# Side-chain changes in a nanobody designed against Elongin-B

An exposed phenylalanine on a strand of Elongin-B lay at the centre of the site studied here, between an aspartate on the same strand and a proline-rich stretch near the C-terminus. The binder was a 121-residue nanobody (VHH).

Target sequence: MDVFLMIRRHKTTIFTDAKESTTVYELKRIVEGILKRPPEDQRLYKDDQLLDDGKTLGDSGFTNQTARPQAPATVGLAFRISDDAFEQLQVDPFSNPPELPDVMKPQDSGSTANEQSVQ

Starting binder sequence: QVQLVESGGGLVQAGGSLRLSCTASGYISVILPMAWYRQAPGKERELVAAIFMLGGTAYADSVKGRFTISRDNTKNTVSLQMDSLKPEDTAVYYCNALILLPESGETDDFWGQGTQVTVSS

In silico complex, binder last:
Amino acid sequence: MDVFLMIRRHKTTIFTDAKESTTVYELKRIVEGILKRPPEDQRLYKDDQLLDDGKTLGDSGFTNQTARPQAPATVGLAFRISDDAFEQLQVDPFSNPPELPDVMKPQDSGSTANEQSVQ
Amino acid sequence: QVQLVESGGGLVQAGGSLRLSCTASGYISVILPMAWYRQAPGKERELVAAIFMLGGTAYADSVKGRFTISRDNTKNTVSLQMDSLKPEDTAVYYCNALILLPESGETDDFWGQGTQVTVSS
Repeated sequence: MDVFLMIRRHKTTIFTDAKESTTVYELKRIVEGILKRPPEDQRLYKDDQLLDDGKTLGDSGFTNQTARPQAPATVGLAFRISDDAFEQLQVDPFSNPPELPDVMKPQDSGSTANEQSVQ
Repeated sequence: QVQLVESGGGLVQAGGSLRLSCTASGYISVILPMAWYRQAPGKERELVAAIFMLGGTAYADSVKGRFTISRDNTKNTVSLQMDSLKPEDTAVYYCNALILLPESGETDDFWGQGTQVTVSS
């Protein structure tokens, strides 16, 4: 099953697809390819919960139903700052919110479809 | 500066086909999802199709089975094949890309100027 994610740190956001069977470690390898930091220098979070490298995204609570293309799930990212320390997890608000995810719904239609797509 | 340039719009009879193309150029680190949106007069802009970095796609229900999104990362190009076109597909179609900017580390939306698609009955 596909999952769709926003991996977020400070002002940086990486939108990516993955599988429920993808491990947290494999997701760190994707981040490494983009941000050039190795997995041992990364911490990934769901909300405030540190994710375990050996678990799958599905086992970590990311499902096809909750991590959708127009409403991706957020994965927090923090980097190592020294041999003994990581920075605090910090995710800044969007300066210019992207259209994907679709966080704005039609104004004049009065549709309730937004609630179903955001789930 | 990053620019998105669309092409392939035009006038077509119902049942016909068009292929839209969009190329991103400029100083680009990583192109994340690419998408096509459309806006008909008096309506809100809506997602038509999106394609993520590893090939995952999403389609609006109204276009599933008729439209196909694809991307060529070597050319920074996204395409939309539109088959079995209907008059209700008439709109301005906009290319969108989320791009990680090399210097700021920020991820921003970029938009093309739009290309008109008109489907006559």

All structures and effects reported here came from computational prediction rather than measurement. Residues were numbered sequentially along each chain, not by an antibody scheme. A script chose the mutations, all in the binder, and each variant was built from and compared with the best design up to that point, termed the reference.

## 1. L98->V and L100->R

In CDR3, binder L98 lay against target F15 and P98, while binder L100 only grazed target T12, I34 and L35. Per the model, the two mutations probably lowered affinity greatly, and the starting design remained the reference. No reliable pose emerged. A shorter side chain at 98 may have weakened hydrophobic packing, or the arginine may have suited its largely nonpolar neighbours poorly.

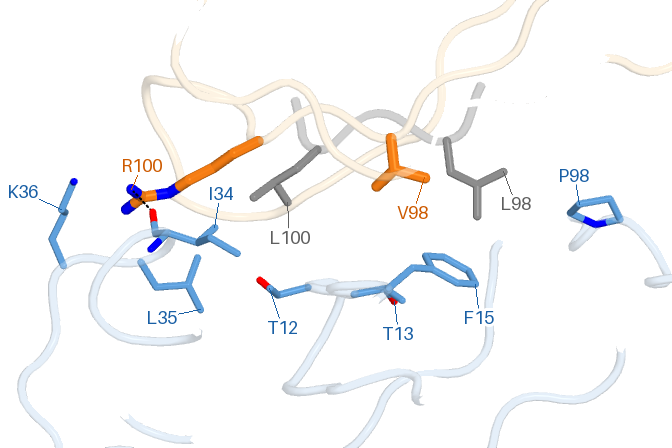
L98->V and L100->R near target F15, I34, L35 and P98, with old side chains in gray, new ones in orange and target residues in blue. In every panel, a dashed line is a polar contact in that particular model; a bond that most other predictions lack is treated as absent in the text.

## 2. N96->I and D109->E

In CDR3, N96 made no consistent target contact, whereas D109 touched target P98 and hydrogen-bonded to the backbone of target E99. The predicted verdict was improved binding, and this variant became the reference. I96 met target L100, and E109 added packing with target E99 and a hydrogen bond to the target L100 backbone, although binder E106 lost its salt bridge to target K11. A nonpolar partner for the leucine and a longer reach to the backbone could each have helped.

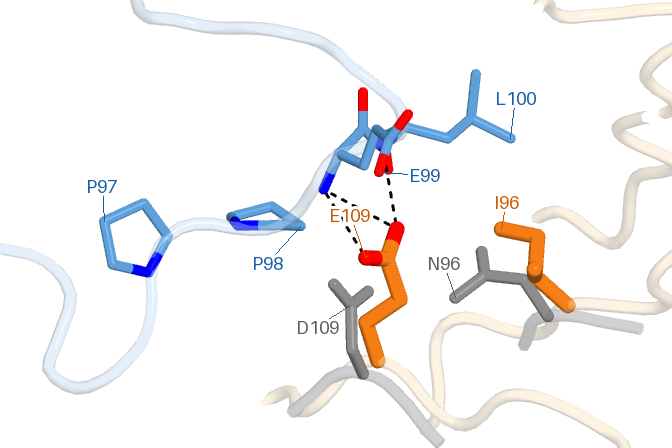
N96->I and D109->E beside target P98, E99 and L100.

## 3. G105->L

G105, in CDR3, formed a hydrogen bond to target T12 through its backbone. The mutation emerged as neutral for predicted binding and was not retained. L105 kept the bond and added no contacts, suggesting that this position acted through its main chain.

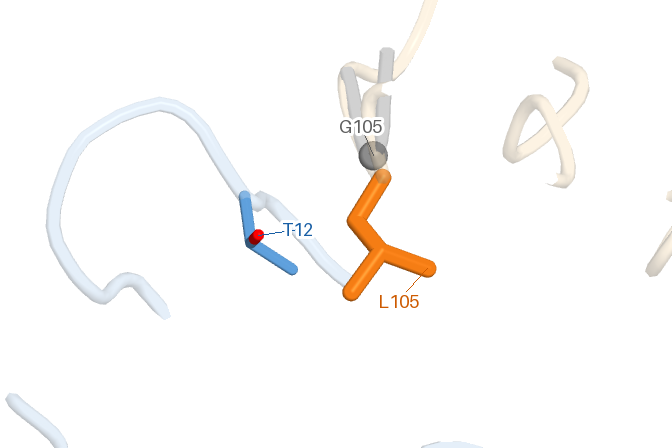
G105->L beside target T12.

## 4. P33->R

P33, in CDR1, rested against target F15 and L100. Scoring the mutation suggested much poorer binding, and it was discarded. R33 merely brushed target P101, while binder L32 lost target F15 and binder Y37 and L47 lost target L100. A long, charged side chain between these two hydrophobic target residues probably disturbed the surrounding packing.

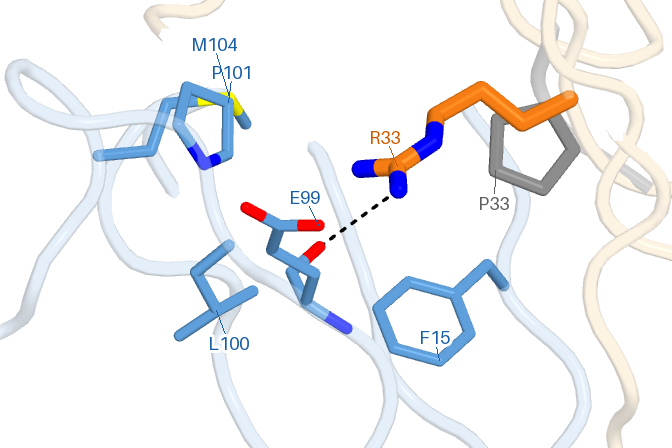
P33->R near target F15, L100 and P101.

## 5. A35->Y and G55->H

A35, in CDR1, made marginal contact with target L100, and the backbone of G55, in CDR2, hydrogen-bonded to target D17. According to the model, the pair probably reduced affinity, so the reference stood. H55 retained only slight contact with target D17. Y35 reached target P101, and binder L47 and A58 gained target P101 and V103, respectively, but binder Y37 lost target E99 and L100. The tyrosine may have crowded that target loop, though the lost CDR2 bond could also account for the result.

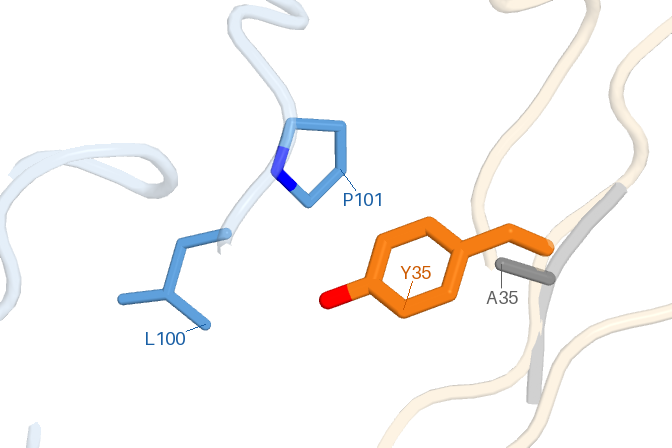
A35->Y beside target L100 and P101.

## 6. T107->R

T107, in CDR3, hydrogen-bonded to the backbone of target T13 and lay against target T13 and F15. The computed verdict was greatly worsened binding, and the mutation was dropped. The model could not place the binder with confidence. Arginine was probably too long to reproduce the threonine's close fit against the strand.

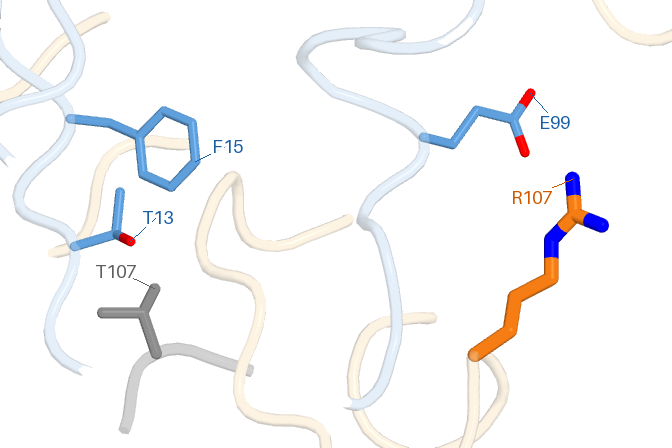
T107->R near target T13, F15 and E99, with the variant laid onto the earlier design's pose.

## 7. L32->K and G55->F

L32, in CDR1, contacted target I14 and F15, and G55 supplied its backbone bond to target D17. Together the mutations amounted to a major downgrade in predicted binding, and neither was kept. No dependable pose was obtained. Charge beside two hydrophobic residues and a bulky ring in the glycine-rich CDR2 turn were both plausible causes.

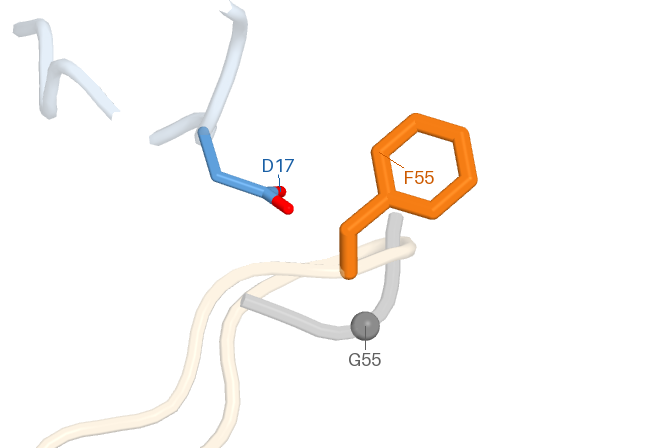
G55->F near target D17, with the variant laid onto the earlier design's pose.

## 8. I96->F and E106->D

In CDR3, I96 touched target L100 and E106 lay against target K11. Scoring pointed to far poorer binding, leaving the reference unchanged. The pose shifted, F96 found no stable partner, D106 scarcely reached target K11, and binder Y37 lost target E99 and L100. The ring may have been too large for the space beside the leucine, although the shorter acid could have contributed.

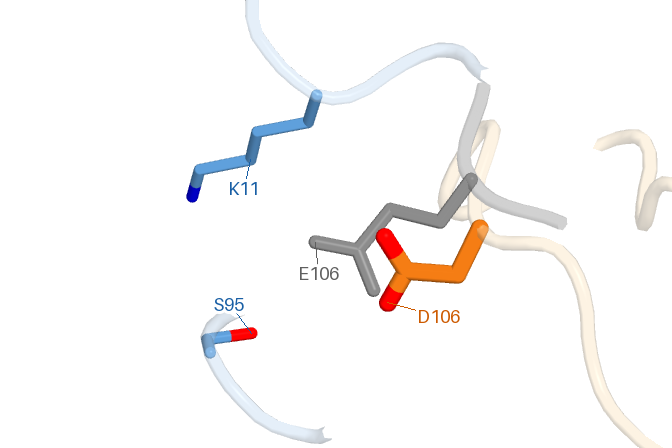
E106->D near target K11 and S95.

## 9. G55->H and E109->K

G55 bonded to target D17, while E109 contacted target P98 and E99 and hydrogen-bonded to the backbone of target E99 and L100. Per the model, these mutations probably cut affinity sharply, and they were not carried forward. In a shifted pose, H55 only skimmed target D17 and K19, K109 had no lasting contact, and binder L32 and Y37 lost target F15 and E99, respectively. Lysine might have seemed a good partner for target E99, but it cannot accept hydrogen bonds from backbone amides as a carboxylate can. Its effect was not separated from that of H55.

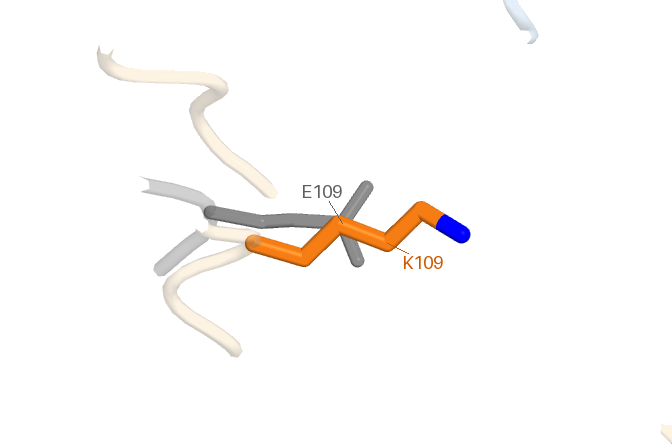
E109->K, with the old binder laid onto the new pose and no target residue close enough to be drawn.

## 10. L98->F

L98 sat among target F15, P98 and L100. The modelled verdict was worsened binding, so leucine was retained. F98 touched the same three residues, but binder L47 and I96 lost their packing with target L100, and E109 lost its bond to that residue's backbone. The larger ring probably nudged the target leucine away from its other partners.

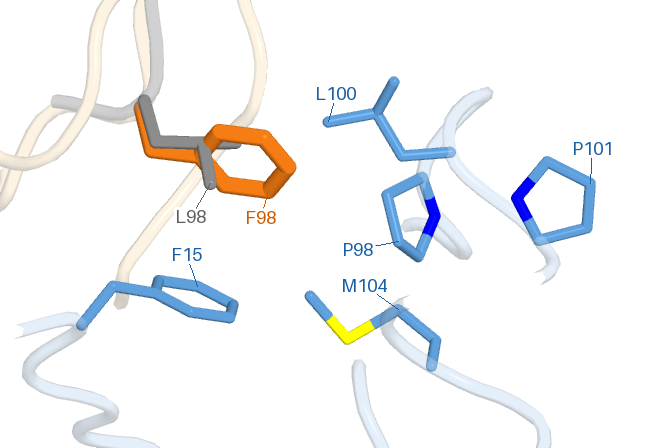
L98->F among target F15, P98 and L100.

## 11. F52->W

F52, in CDR2, lay against a broad patch formed by target F4, F15, T16, D17 and P69. The mutation represented a predicted upgrade to binding, and this variant became the reference. W52 kept all of those contacts and extended to target P72, while binder T107 lost its packing with target T13 but kept the hydrogen bond. The larger indole probably covered this mostly nonpolar patch more completely.

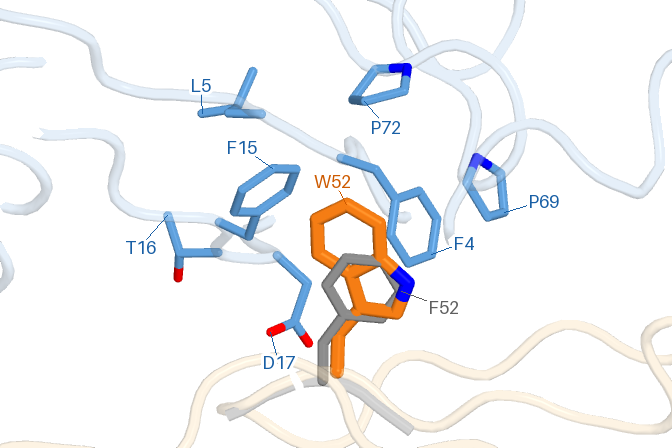
F52->W among target F4, F15, T16, D17, P69 and P72.

## 12. A58->P and Y59->L

In CDR2, A58 touched target P69, and Y59 had no persistent target contact. Scoring the pair suggested poorer binding, and both were set aside. P58 still touched target P69 and L59 remained unengaged, so the contacts did not explain the result.

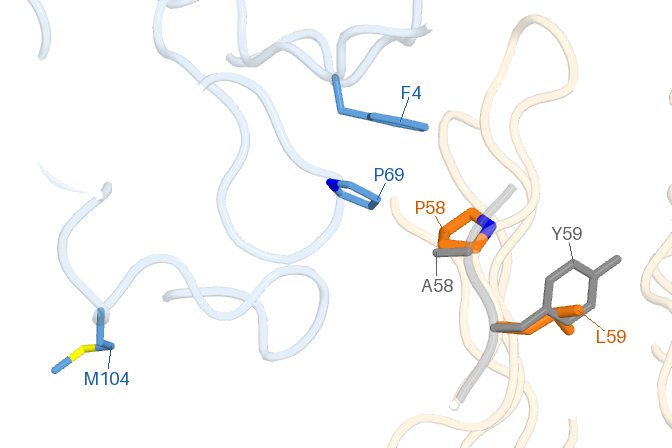
A58->P and Y59->L near target F4, P69 and M104.

## 13. T107->L

T107 held its hydrogen bond to the target T13 backbone and its contact with target F15. By the model's estimate, the mutation probably lowered affinity greatly, and threonine was kept. L107 lay against target F15 and P98 but could not form the bond, and binder Y37 and L47 lost packing with target E99 and L100, respectively. Taken with variant 6, this suggested a need for a small hydroxyl-bearing side chain, for which extra hydrophobic contact was no substitute.

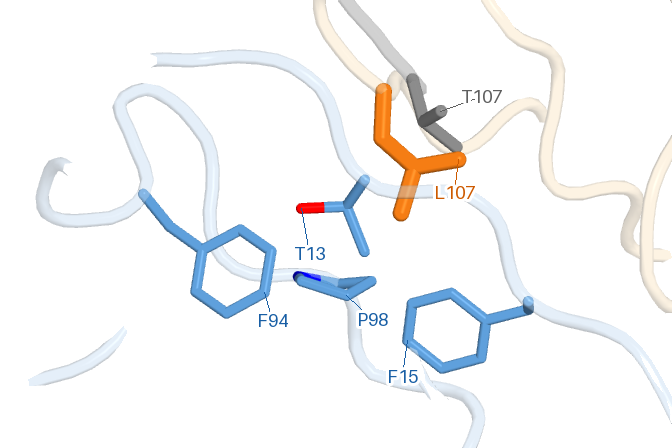
T107->L near target T13, F15 and P98.

## 14. L32->N and E109->D

L32 contacted target I14 and F15. E109 lay against target P98 and E99, close to the latter's like charge, and bonded to the backbone of target E99 and L100. The predicted verdict was much weaker binding, and the reference was unchanged. N32 lost target I14 but still touched target F15 and gained a hydrogen bond to its backbone, while D109 kept the glutamate's contacts. Binder P33 gained target L100, whereas binder L47 lost it and binder M53 lost target I34. These modest changes did not clearly explain so large an effect.

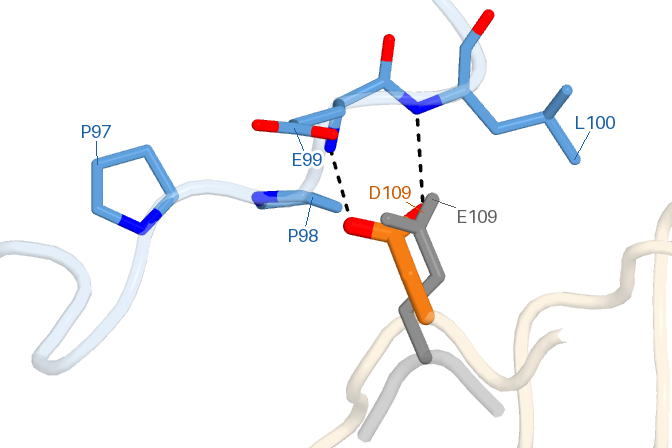
E109->D beside target P98, E99 and L100.

## 15. L54->I and Y59->H

In CDR2, L54 touched target D17 and bonded to it through the backbone, while Y59 made no regular contact. The pair registered as a downgrade to predicted binding and was not adopted. I54 preserved both interactions, H59 stayed unengaged, and binder L47 lost target L100. The contacts gave little explanation, but Y59 had also been replaced in variant 12 and may have supported the binder's own structure.

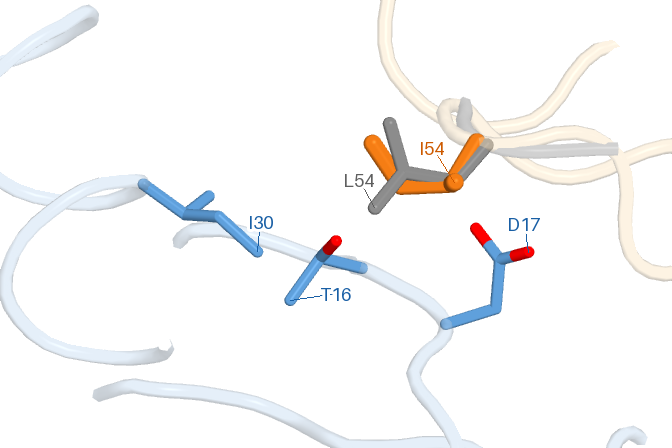
L54->I near target T16, D17 and I30.

## 16. L32->N and P33->I

In CDR1, L32 lay against target I14 and F15, and P33 against target F15. Scoring these mutations suggested better binding, and the variant became the reference. N32 kept both contacts and added a hydrogen bond to the target F15 backbone, while I33 maintained nonpolar contact with that residue. Because N32 had also appeared in variant 14, its bond alone did not ensure a gain. Isoleucine at 33, or retention of E109, may have made the difference.

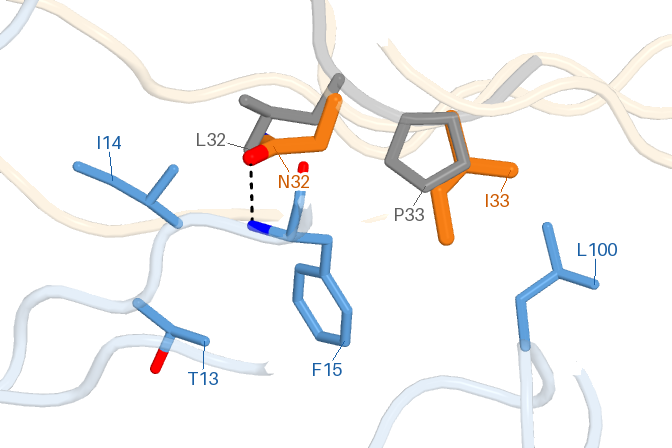
L32->N and P33->I near target I14, F15 and L100.

## 17. N32->F

N32 contacted target I14 and F15 and hydrogen-bonded to the latter's backbone. Per the model, the mutation probably left affinity about the same, and asparagine was retained. F32 kept both contacts without the bond. Either the added nonpolar surface offset the loss, or the bond contributed little.

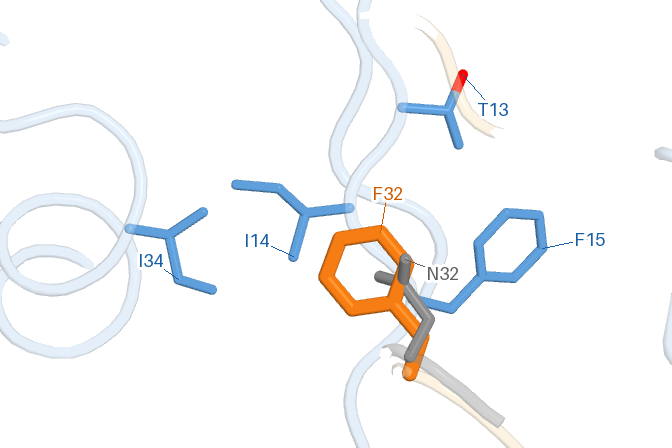
N32->F beside target I14 and F15.

## 18. M53->N

M53, in CDR2, lay against target T16 and the helix residue I34, and its backbone bonded to target D17. The computed verdict was greatly worsened binding, so methionine stayed. N53 touched and hydrogen-bonded to target T16 but lost both target I34 and the bond to target D17. A short polar side chain apparently could not replace methionine's hydrophobic reach from strand to helix.

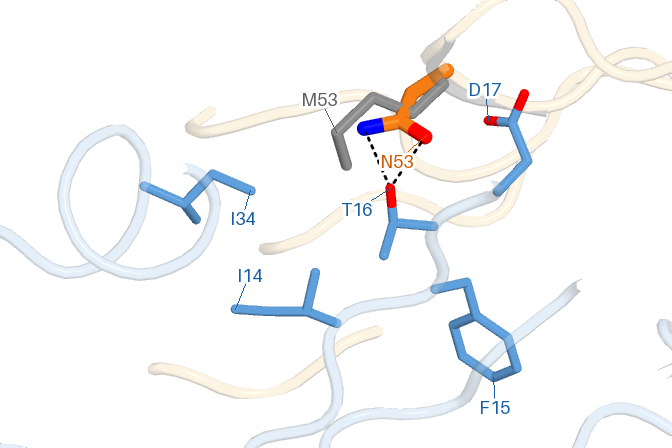
M53->N near target T16, D17 and I34.

## 19. I96->K and G105->S

I96 contacted target L100, and G105 made its backbone bond to target T12. The pair was a predicted downgrade to binding and was not kept. S105 maintained a main-chain bond to target T12, while K96 exchanged the leucine contact for a bond to the target E99 backbone. The pose shifted: binder I33 and L47 gained target P101, and L47 also gained target V103. However, binder A35 and Y37 lost target L100, and binder R45 lost its salt bridge to target E99. Since position 105 had tolerated leucine, the lysine was the likelier cause.

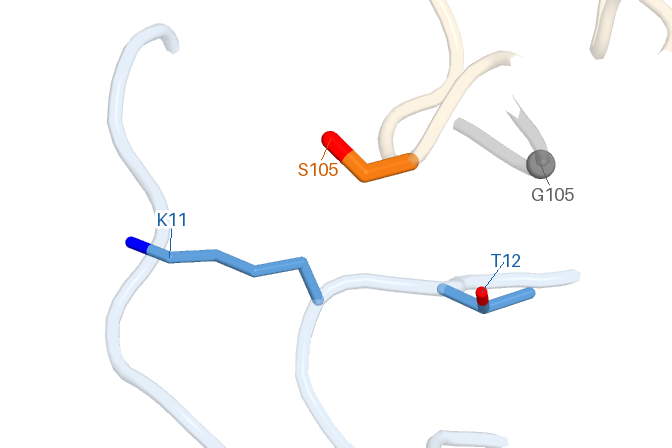
G105->S near target K11 and T12.

## The resulting design and the target's preferences

The best design overall was variant 16, which carried L32->N, P33->I, F52->W, N96->I and D109->E. It had a confidently modelled interface and was predicted to bind far better than the starting design.

Final binder sequence: QVQLVESGGGLVQAGGSLRLSCTASGYISVINIMAWYRQAPGKERELVAAIWMLGGTAYADSVKGRFTISRDNTKNTVSLQMDSLKPEDTAVYYCIALILLPESGETDEFWGQGTQVTVSS

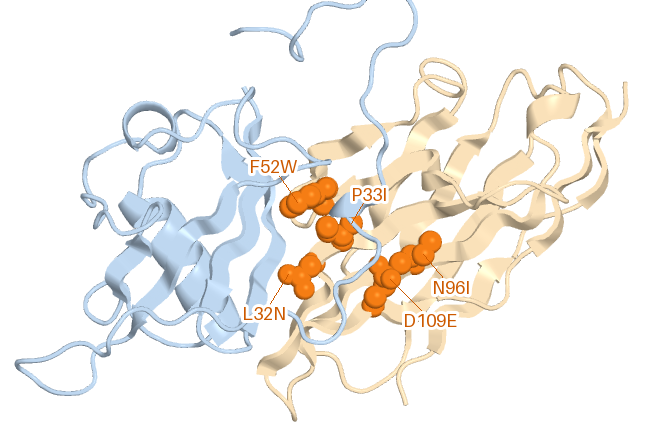
The whole final complex, with the target in pale blue, the binder in pale orange and side chains that differ from the start as orange spheres.

The predictions favored close hydrophobic packing around target F15 and L100, with side chains sized to each space. Tryptophan was preferred at binder position 52, where the surface extended to target P72, but leucine outperformed phenylalanine at 98. Methionine at 53 supplied the reach to target I34. Isoleucine at 33 and 96 and glutamate at 109 belonged to favorable pairs, although none of these was tested alone.

The favored polar contacts relied heavily on backbone atoms. The main chain of binder residues 53 to 56 surrounded target D17, binder T107 bonded to the target T13 backbone, and binder E109 bonded to the backbone of target E99 and L100 despite the nearby like charge. Framework residues Y37, R45 and W111 of the binder also held target E99. Position 32 accepted asparagine or phenylalanine, and position 105 accepted glycine or leucine.

The predictions argued against arginine at 33, replacement of T107 and a short polar residue at 53. With less certainty, because the mutations came in pairs, they also disfavored bulky residues at 35, 55 and 96, lysine at 32, 96 and 109, and loss of Y59. New contacts generally did not compensate for disturbing the binder's hold on target E99 and L100.